# Fitting an antibody to a Streptomyces I36 protein

A proline ends the target chain, offering a rigid, nonpolar ring for a binder to enclose. The target is a peptidase inhibitor family I36 protein from Streptomyces, and the binder is an antibody Fv.

Target sequence: MNAKRILLAATALAAVTITTAPTAQATPAPQRTSAAEPAPTTAHATGILHLWEETGYQSWCADYDGHSSDWGDCRNKVSSLHNNGYPGNLDDVYVYWGRNHSGARRGIYNGVAISNLYDWRYENAGSGANERLDNNIASHRWVNLP

Starting design: VH: QVQLKQSDAELVKPGASVKISCKASGYTFTDGKMHWVKQKPEQGLDWIGYIIPLNGYAKYNEKFKDKVTLTADKSSSTASMHLNSLTSEDSAVYFCKRYDAYYFYWGQGTTLTVSS VL: DILMTQSHKFMSTSVGDRVSITCKASQDVDKELAWYQQKPGRSPKVLIYSASIRATGVPDRFTGSGSGTDFTLTISNVQSEDLTDYFCQQWENGPQTFGVGTKLELK

This is the structural model for those sequences.
């Protein structure tokens, strides 16, 4: 099983004369709900990095099955997350302070669920070094942590 | 305090099998991965693979996939490495190790000597 | 597999000196690199991770620098306890791989 997702929905405009439909990224619509979602379970891998705007896995924001250079509407709003990637190659995650995998970063092992990102901090290098992760994440990539 | 306590040194004959264990304490054993590393005398280290104790998934370096089997027992917080069909090339110190984003933890090492 | 090369197997130095130990990756490993110290009969001890971050409890005379393919561990004001083995490790891609080490000896 491979937890890797590499899909970024992106479109470049070609120099060619036919450009018709806007590139539609299959972006999970952010869902804002006051109801608490059930706590995530690690007994059932989904291949997904799950993001919530509130602590305790509440107020779902987005699901990612690949890398993301920009969390978009979830940027700097996520307070809990779950690396529910499929075990295997590239099943761990670096989250980044800045877009495009820039600035300080923090590794999150496969299967790890974080109910309060305030308790976690970036590594001590780059823009955002040592800052808390809560409401402070802009991008991620799937990696192999050490 | 996080601690990785490995089983005692082993002296075995060629062709035998051996189990090296790594008992974890001071953290939730099912969080993250347990890695294994081989160090031969006068040589660098070779990464063997890892196990995810939560679900038992193991990933192996191709060099070791036919030599090694990794297991984890959640009830005892113990990861184990099984080596089969031992030869003198398997004589080494074997380490378990863990990274938790703040620290790199290594077991004390288990010396395996394969000798006729 | 990404080959990690330490060009000097041995380096001679004196107490109080500054020494730099190098590690070169055969492919770009970004910042996914650690430096270890290992004394005979002991487990490796991480000094530097993510190329430049000093691990907790490591004296500030140890510094790491570089990214991509060229990395350096610098030891300022070498102490007698520093006269031991040092090696690098990458985890960016493929199997994790290690340098074969550089032994720091008394001149």
């Amino acid at each position: 099983m491979n937890a890797k997702r590499i899909l970024l929905a992106a479109t470049a405009l070609a120099a060619v004369t036919i450009t018709t439909a806007p590139t539609a990224q299959a972006t999970p619509a952010p869902q804002r709900t006051s109801a608490a979602e059930p706590a995530p379970t690690t007994a059932h891998a989904t291949g997904i990095l799950h993001l919530w705007e509130e602590t305790g896995y509440q107020s779902w924001c987005a699901d990612y099955d690949g890398h993301s250079s920009d969390w978009g509407d979830c940027r700097n709003k996520v307070s809990s997350l779950h690396n529910n990637g499929y075990p295997g190659n590239l099943d761990d995650v670096y989250v980044y302070w800045g877009r495009n995998h820039s600035g300080a970063r923090r590794g999150i092992y496969n299967g790890v669920a974080i109910s309060n990102l305030y308790d976690w901090r970036y590594e001590n290098a780059g823009s955002g070094a040592n800052e808390r992760l809560d409401n402070n994440i802009a991008s991620h990539r799937w990696v192999n942590l050490p | 305090q996080v601690q990785l306590k490995q089983s005692d040194a082993e002296l075995v004959k060629p062709g035998a099998s051996v189990k090296i264990s790594c008992k974890a304490s001071g953290y939730t054993f099912t969080d993250g991965k347990m890695h294994w590393v081989k160090q031969k005398p006068e040589q660098g280290l070779d990464w063997i693979g890892y196990i995810i104790p939560l679900n038992g998934y193991a990933k192996y370096n191709e060099k070791f996939k036919d030599k090694v089997t990794l297991t984890a027992d959640k009830s005892s917080s113990t990861a184990s490495m099984h080596l089969n069909s031992l030869t003198s090339e398997d004589s080494a110190v074997y380490f378990c190790k863990r990274y938790d984003a703040y620290y790199f933890y290594w077991g004390q090492g288990t010396t395996l000597t394969v000798s006729s | 597999d990404i080959l990690m090369t330490q060009s000097h197997k041995f380096m001679s130095t004196s107490v109080g000196d500054r020494v730099s130990i190098t590690c070169k990756a055969s492919q770009d490993v970004d910042k996914e690199l650690a430096w270890y110290q290992q004394k005979p009969g002991r487990s490796p001890k991480v000094l530097i991770y993510s190329a430049s971050i000093r691990a907790t409890g490591v004296p500030d005379r140890f510094t790491g620098s570089g990214s991509g393919t060229d990395f350096t561990l610098t030891i300022s004001n070498v102490q007698s306890e520093d006269l031991t083995d040092y090696f690098c490790q990458q985890w960016e891609n493929g199997p994790q791989t290690f340098g074969v080490g550089t032994k720091l000896e008394l001149k």

All structures and outcomes here come from computation, not laboratory measurement. Residues are numbered sequentially along each chain, without an antibody numbering scheme.

## Heavy-chain Y99→D

Heavy-chain Y99, in CDR-H3, rests against target Y109 and P146 and makes a backbone hydrogen bond to Y109. How does aspartate alter the interaction?

Result: The predicted interaction is diminished. The hydrogen bond and P146 contact survive, but packing against Y109 goes, the binder shifts, and light-chain D30 and E32 lose their salt bridges to target R141. The ring may help position the binder.

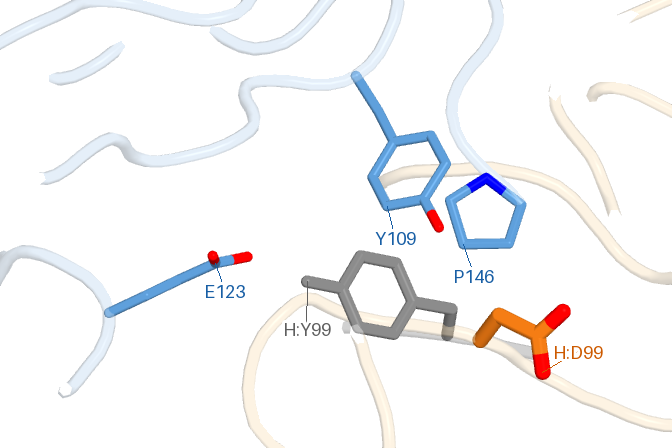
Heavy-chain Y99→D, with the old side chain gray, the new one orange, and target Y109, E123 and P146 blue. Throughout, dashed lines are the polar contacts of just the one model drawn; the description keeps to bonds found in a majority of the models.

## Heavy-chain Y99→A and light-chain E32→Y

This variant changes Y99 together with light-chain E32, a CDR-L1 residue that hydrogen-bonds to target Y94 and forms salt bridges with R105 and R141. Does the pair hurt binding?

Result: Yes, predicted binding falls sharply. No reliable pose emerges. Removing an acid beside arginines is plausibly costly, but either substitution could be responsible.

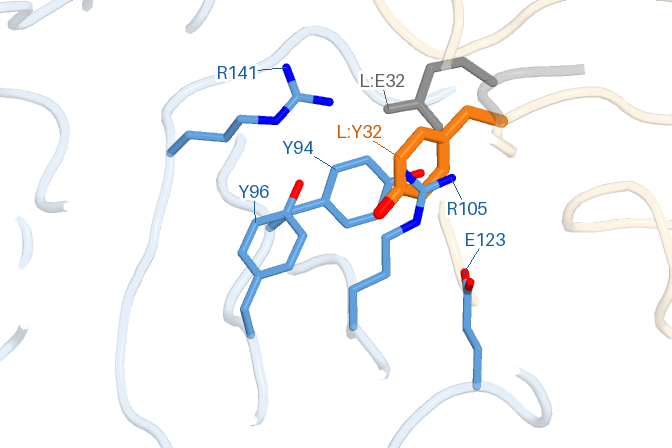
Light-chain E32→Y, overlaid on the earlier pose near target Y94, R105 and R141.

## Heavy-chain Y50→D, light-chain S52→Y and I53→L

Heavy-chain Y50 grazes target G88 and D91. In CDR-L2, S52 has no stable contact, while I53 lies against target E123, N124 and A125. True or false: this variant and the working design bind about equally?

Result: True, as modelled, so the working design stays. D50 has no stable contact, Y52 reaches target A125, and L53 keeps E123 and A125. Small gains and losses may cancel.

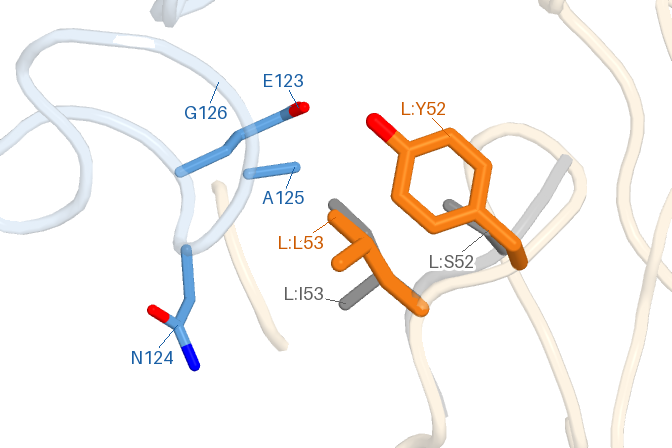
Light-chain I53→L and S52→Y near target E123, N124 and A125.

## Heavy-chain K97→V and A101→W, light-chain W91→M

In CDR-H3, K97 skims target P146 and A101 touches R106. In CDR-L3, W91 covers target L145 and P146. What do these substitutions do to the interaction?

Result: The computed interaction weakens. In a shifted pose, V97 loses contact, W101 meets target R106 and G107, and M91 keeps only P146. Thinner packing around the target's tail may contribute.

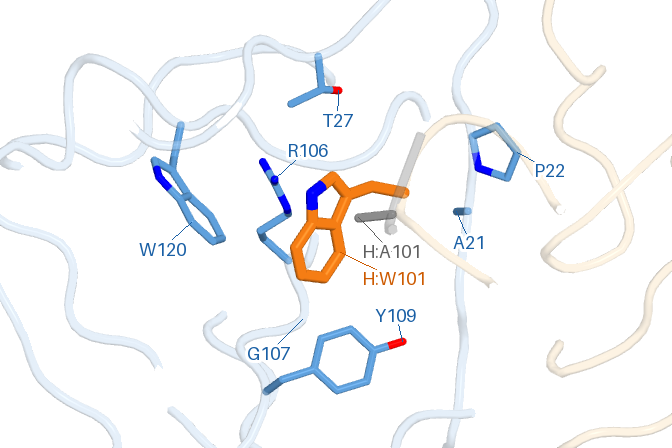
Heavy-chain A101→W near target R106 and G107, with the old binder overlaid on the new pose.

## Light-chain D30→H

D30, in CDR-L1, forms a salt bridge with target R141. Does histidine hurt binding?

Result: No, predicted binding is essentially unchanged, and D30 stays. The pose shifts and H30 finds no lasting partner, suggesting that this salt bridge is dispensable.

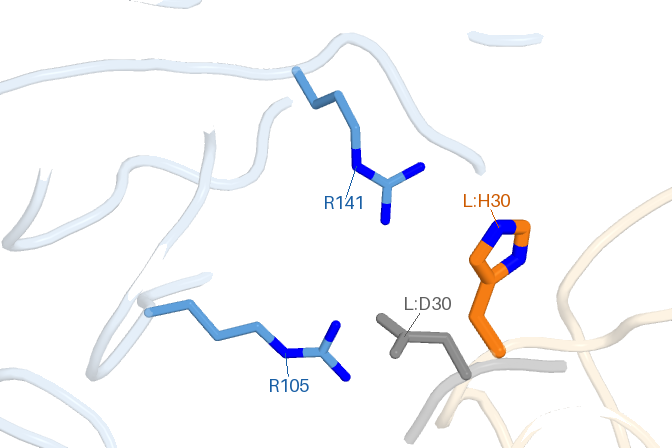
Light-chain D30→H near target R105 and R141.

## Heavy-chain N55→R and Y99→F, light-chain E32→P

N55, in CDR-H2, brushes target P87. Heavy-chain Y99 contacts target Y109 and P146, and light-chain E32 engages target Y94, R105 and R141. Is it true that this variant binds about as well as the working design?

Result: False; it is predicted to bind far worse. The binder cannot be placed confidently. Proline removes E32's charge and restricts the backbone, a possible cause among the three changes.

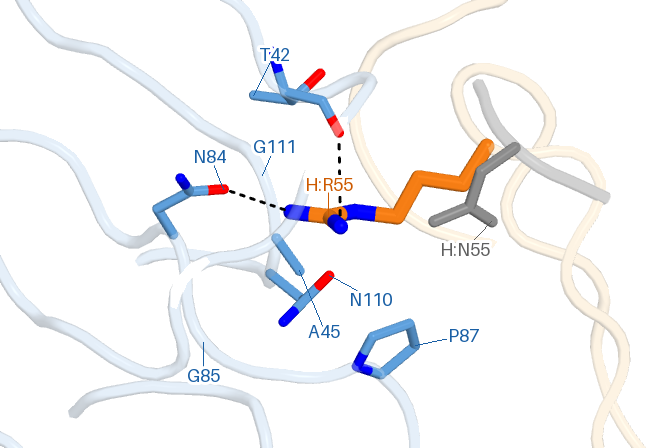
Heavy-chain N55→R near target P87 and N110.

## Light-chain E32→W and I53→W

E32 pairs with target R105 and R141, while I53 lines the target's E123–A125 loop. How do two tryptophans alter the interaction?

Result: The modelled interaction is greatly diminished, with no dependable pose. Every variant replacing E32 fares badly, which suggests the acid matters, although none changes it alone.

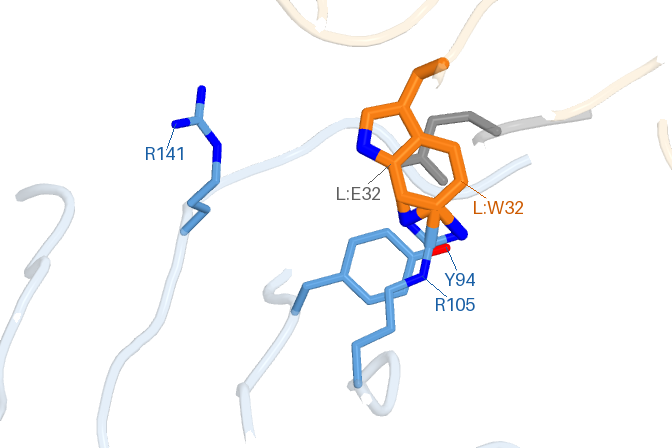
Light-chain E32→W near target Y94, R105 and R141.

## Heavy-chain K97→V and A101→F

K97 only just reaches target P146, and the small A101 touches only target R106. Do valine and phenylalanine hurt binding?

Result: No, they are predicted to help, and this becomes the working design. The pose shifts, V97 makes no stable contact, and F101 spreads across target R106, Y122 and E123. The ring probably fills space that alanine leaves empty. The earlier tryptophan variant, which also changed light-chain W91, lacked this reach to Y122 and E123.

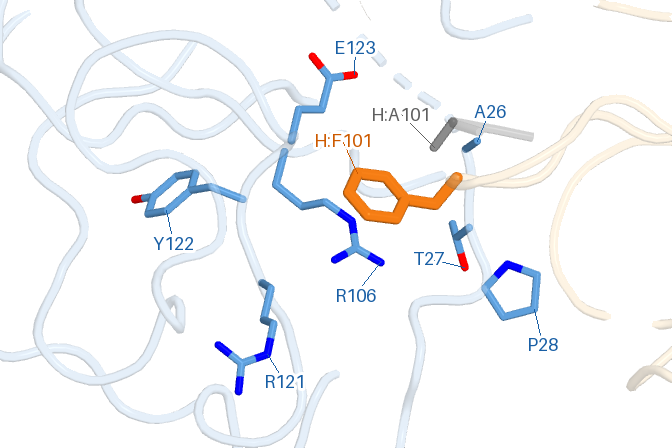
Heavy-chain A101→F near target R106, Y122 and E123.

## Heavy-chain Y103→F and light-chain G94→L

Neither Y103 in CDR-H3 nor G94 in CDR-L3 consistently touches the target. True or false: binding stays about equal?

Result: False; predicted binding is worse. F103 remains out of contact, L94 grazes target N89 and N144, and heavy-chain K33 loses a hydrogen bond to target L145's backbone. The fit around the tail may be disturbed.

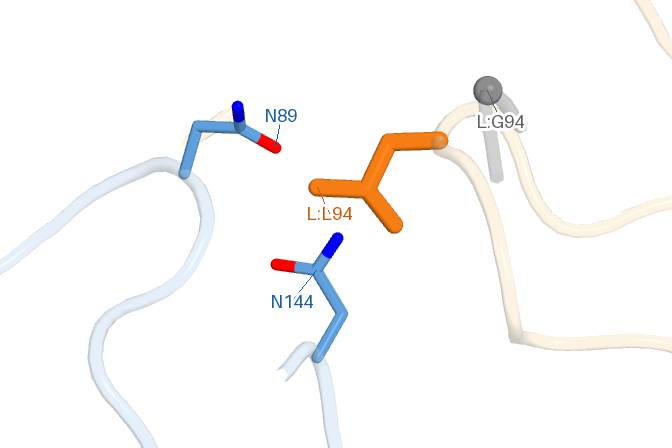
Light-chain G94→L near target N89 and N144.

## Heavy-chain F101→E and light-chain S50→F

F101 lies against target R106, Y122 and E123, while S50, in CDR-L2, hydrogen-bonds to target R105 and E123. Does replacing both hurt binding?

Result: Yes, computed binding suffers greatly. In a shifted pose, E101 gains a salt bridge to target R106 but sits near the like-charged E123, and F50 loses serine's hydrogen bonds. Repulsion and lost contacts probably outweigh the new bridge.

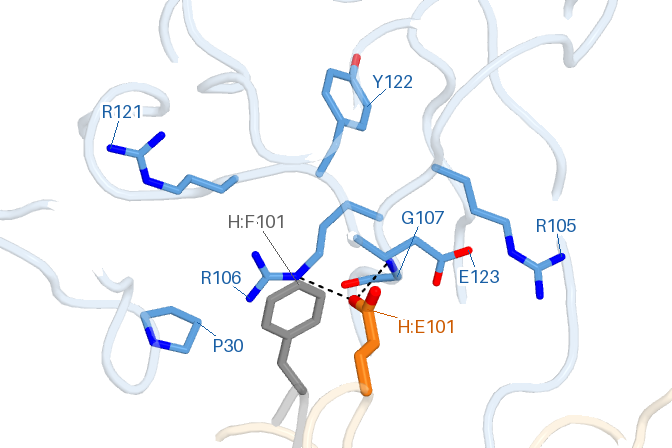
Heavy-chain F101→E near target R106, G107 and E123.

## Light-chain N93→S

N93, in CDR-L3, has no regular partner on the target. How does serine alter the interaction?

Result: The predicted interaction is essentially unaltered, and N93 stays. S93 also lacks a partner. Light-chain E32 loses its bridge to target R141, apparently at little cost.

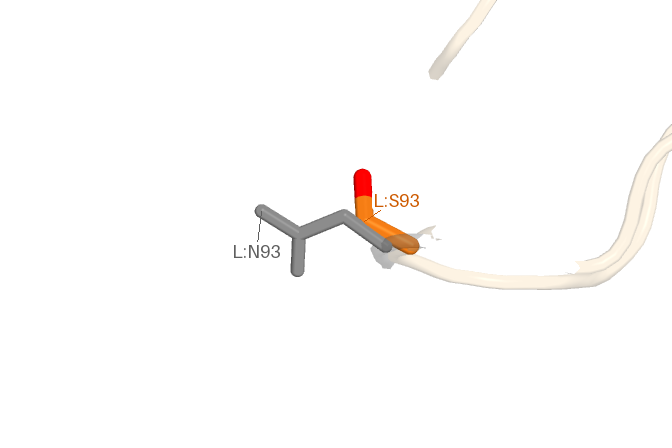
Light-chain N93→S, with no target residue near enough to draw.

## Heavy-chain V97→K and Y103→F, light-chain G94→L

None of these binder residues holds a stable contact in the working design. True or false: restoring lysine alongside the other two substitutions leaves binding about equal?

Result: False; the variant is predicted to bind better and becomes the working design. K97 and heavy-chain H35 hydrogen-bond to target P146's backbone, L94 settles against target N144, and F103 stays out of contact.

Only position 97 separates this from the earlier Y103→F and G94→L variant, so lysine makes the difference in this setting. Its positive charge may suit the target's terminal carboxylate.

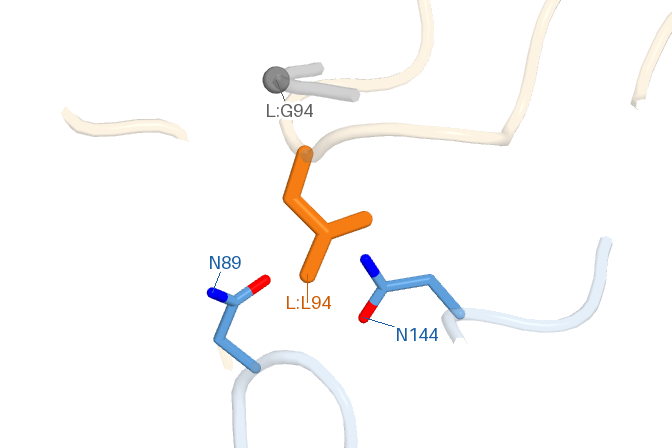
Light-chain G94→L beside target N89 and N144.

## Light-chain S52→T

S52 sits in CDR-L2 without a persistent target contact. What does threonine do to the interaction?

Result: The modelled interaction is about the same, so S52 stays. T52 likewise makes no lasting contact, suggesting that its extra methyl group has little to engage.

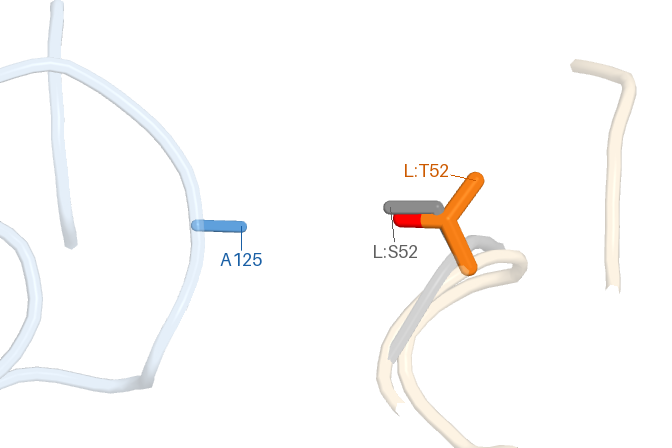
Light-chain S52→T near target A125.

## Light-chain I53→M and W91→I

I53 touches target E123 and A125, and W91 covers target L145 and P146. Does this pair hurt binding?

Result: Yes, expected binding drops steeply, and no trustworthy pose is found. Both variants replacing W91 lose ground, hinting that its broad ring matters, though neither isolates it.

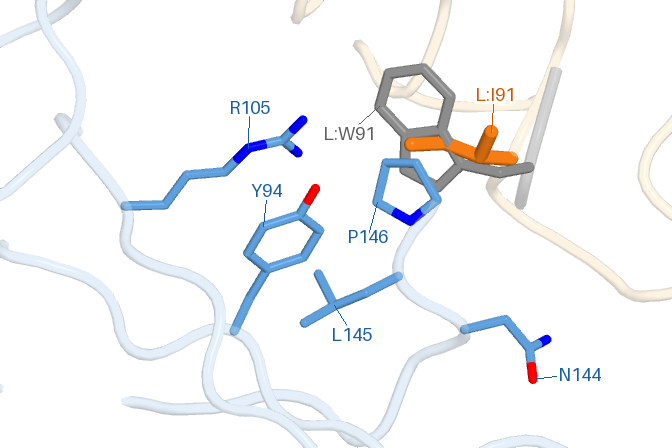
Light-chain W91→I, overlaid on the earlier pose near target Y94, L145 and P146.

## Heavy-chain Y102→E

Y102, in CDR-H3, touches target R106 in the starting design but has no firm contact now. True or false: glutamate leaves binding about equal?

Result: False; predicted binding improves, and the substitution is kept. E102 forms a salt bridge with target R121, which heavy-chain F101 now also touches. Giving an idle position a complementary charge probably explains the gain.

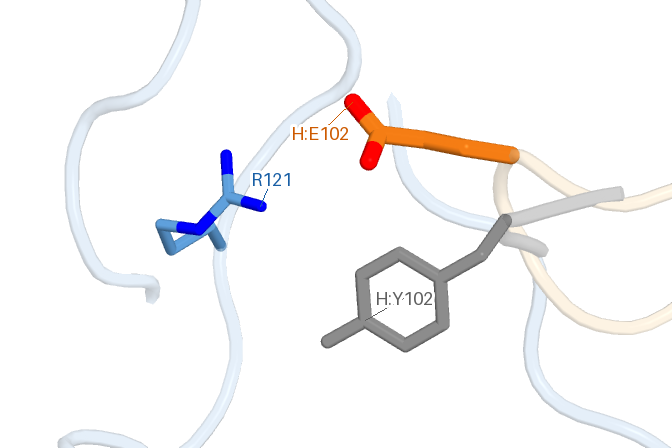
Heavy-chain Y102→E beside target R121.

## What this target wants from a binder

The best design carries heavy-chain A101→F, Y102→E and Y103→F with light-chain G94→L. Its interface is confidently modelled, and it is predicted to bind far better than the start.

Final design: VH: QVQLKQSDAELVKPGASVKISCKASGYTFTDGKMHWVKQKPEQGLDWIGYIIPLNGYAKYNEKFKDKVTLTADKSSSTASMHLNSLTSEDSAVYFCKRYDFEFFYWGQGTTLTVSS VL: DILMTQSHKFMSTSVGDRVSITCKASQDVDKELAWYQQKPGRSPKVLIYSASIRATGVPDRFTGSGSGTDFTLTISNVQSEDLTDYFCQQWENLPQTFGVGTKLELK

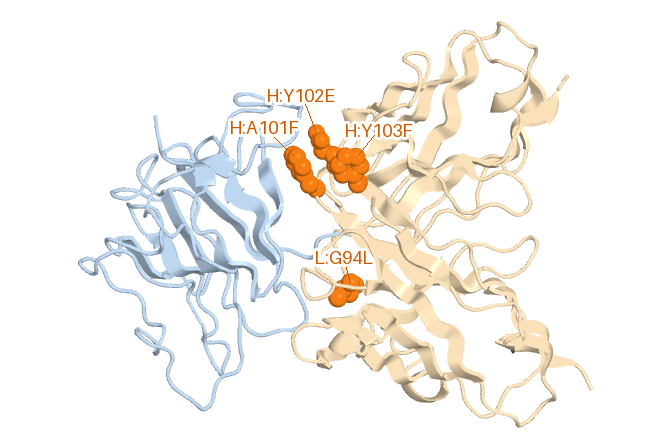
The final complex, with the target pale blue, the binder pale orange, and side chains that differ from the start as orange spheres.

The predictions favor aromatic rings around the target's L145–P146 tail, supplied by heavy-chain Y99 and F104 and light-chain W91. Nearby, they favor light-chain L94 and heavy-chain F103 only when accompanied by heavy-chain K97, although that lysine's hydrogen bond is absent from the final model.

They also favor matched charges: heavy-chain K33 against target D91 and D92, heavy-chain E102 against target R121, and light-chain E32 against target R105 and R141, where light-chain D30 seems more expendable. Around target E123, they favor a nonpolar ring at heavy-chain 101 and a small hydrogen-bonding residue at light-chain 50.

The predictions argue against aspartate at heavy-chain 99. Less certainly, because the substitutions come in combinations, they also argue against an acid at heavy-chain 101 and against replacing light-chain E32, S50 or W91.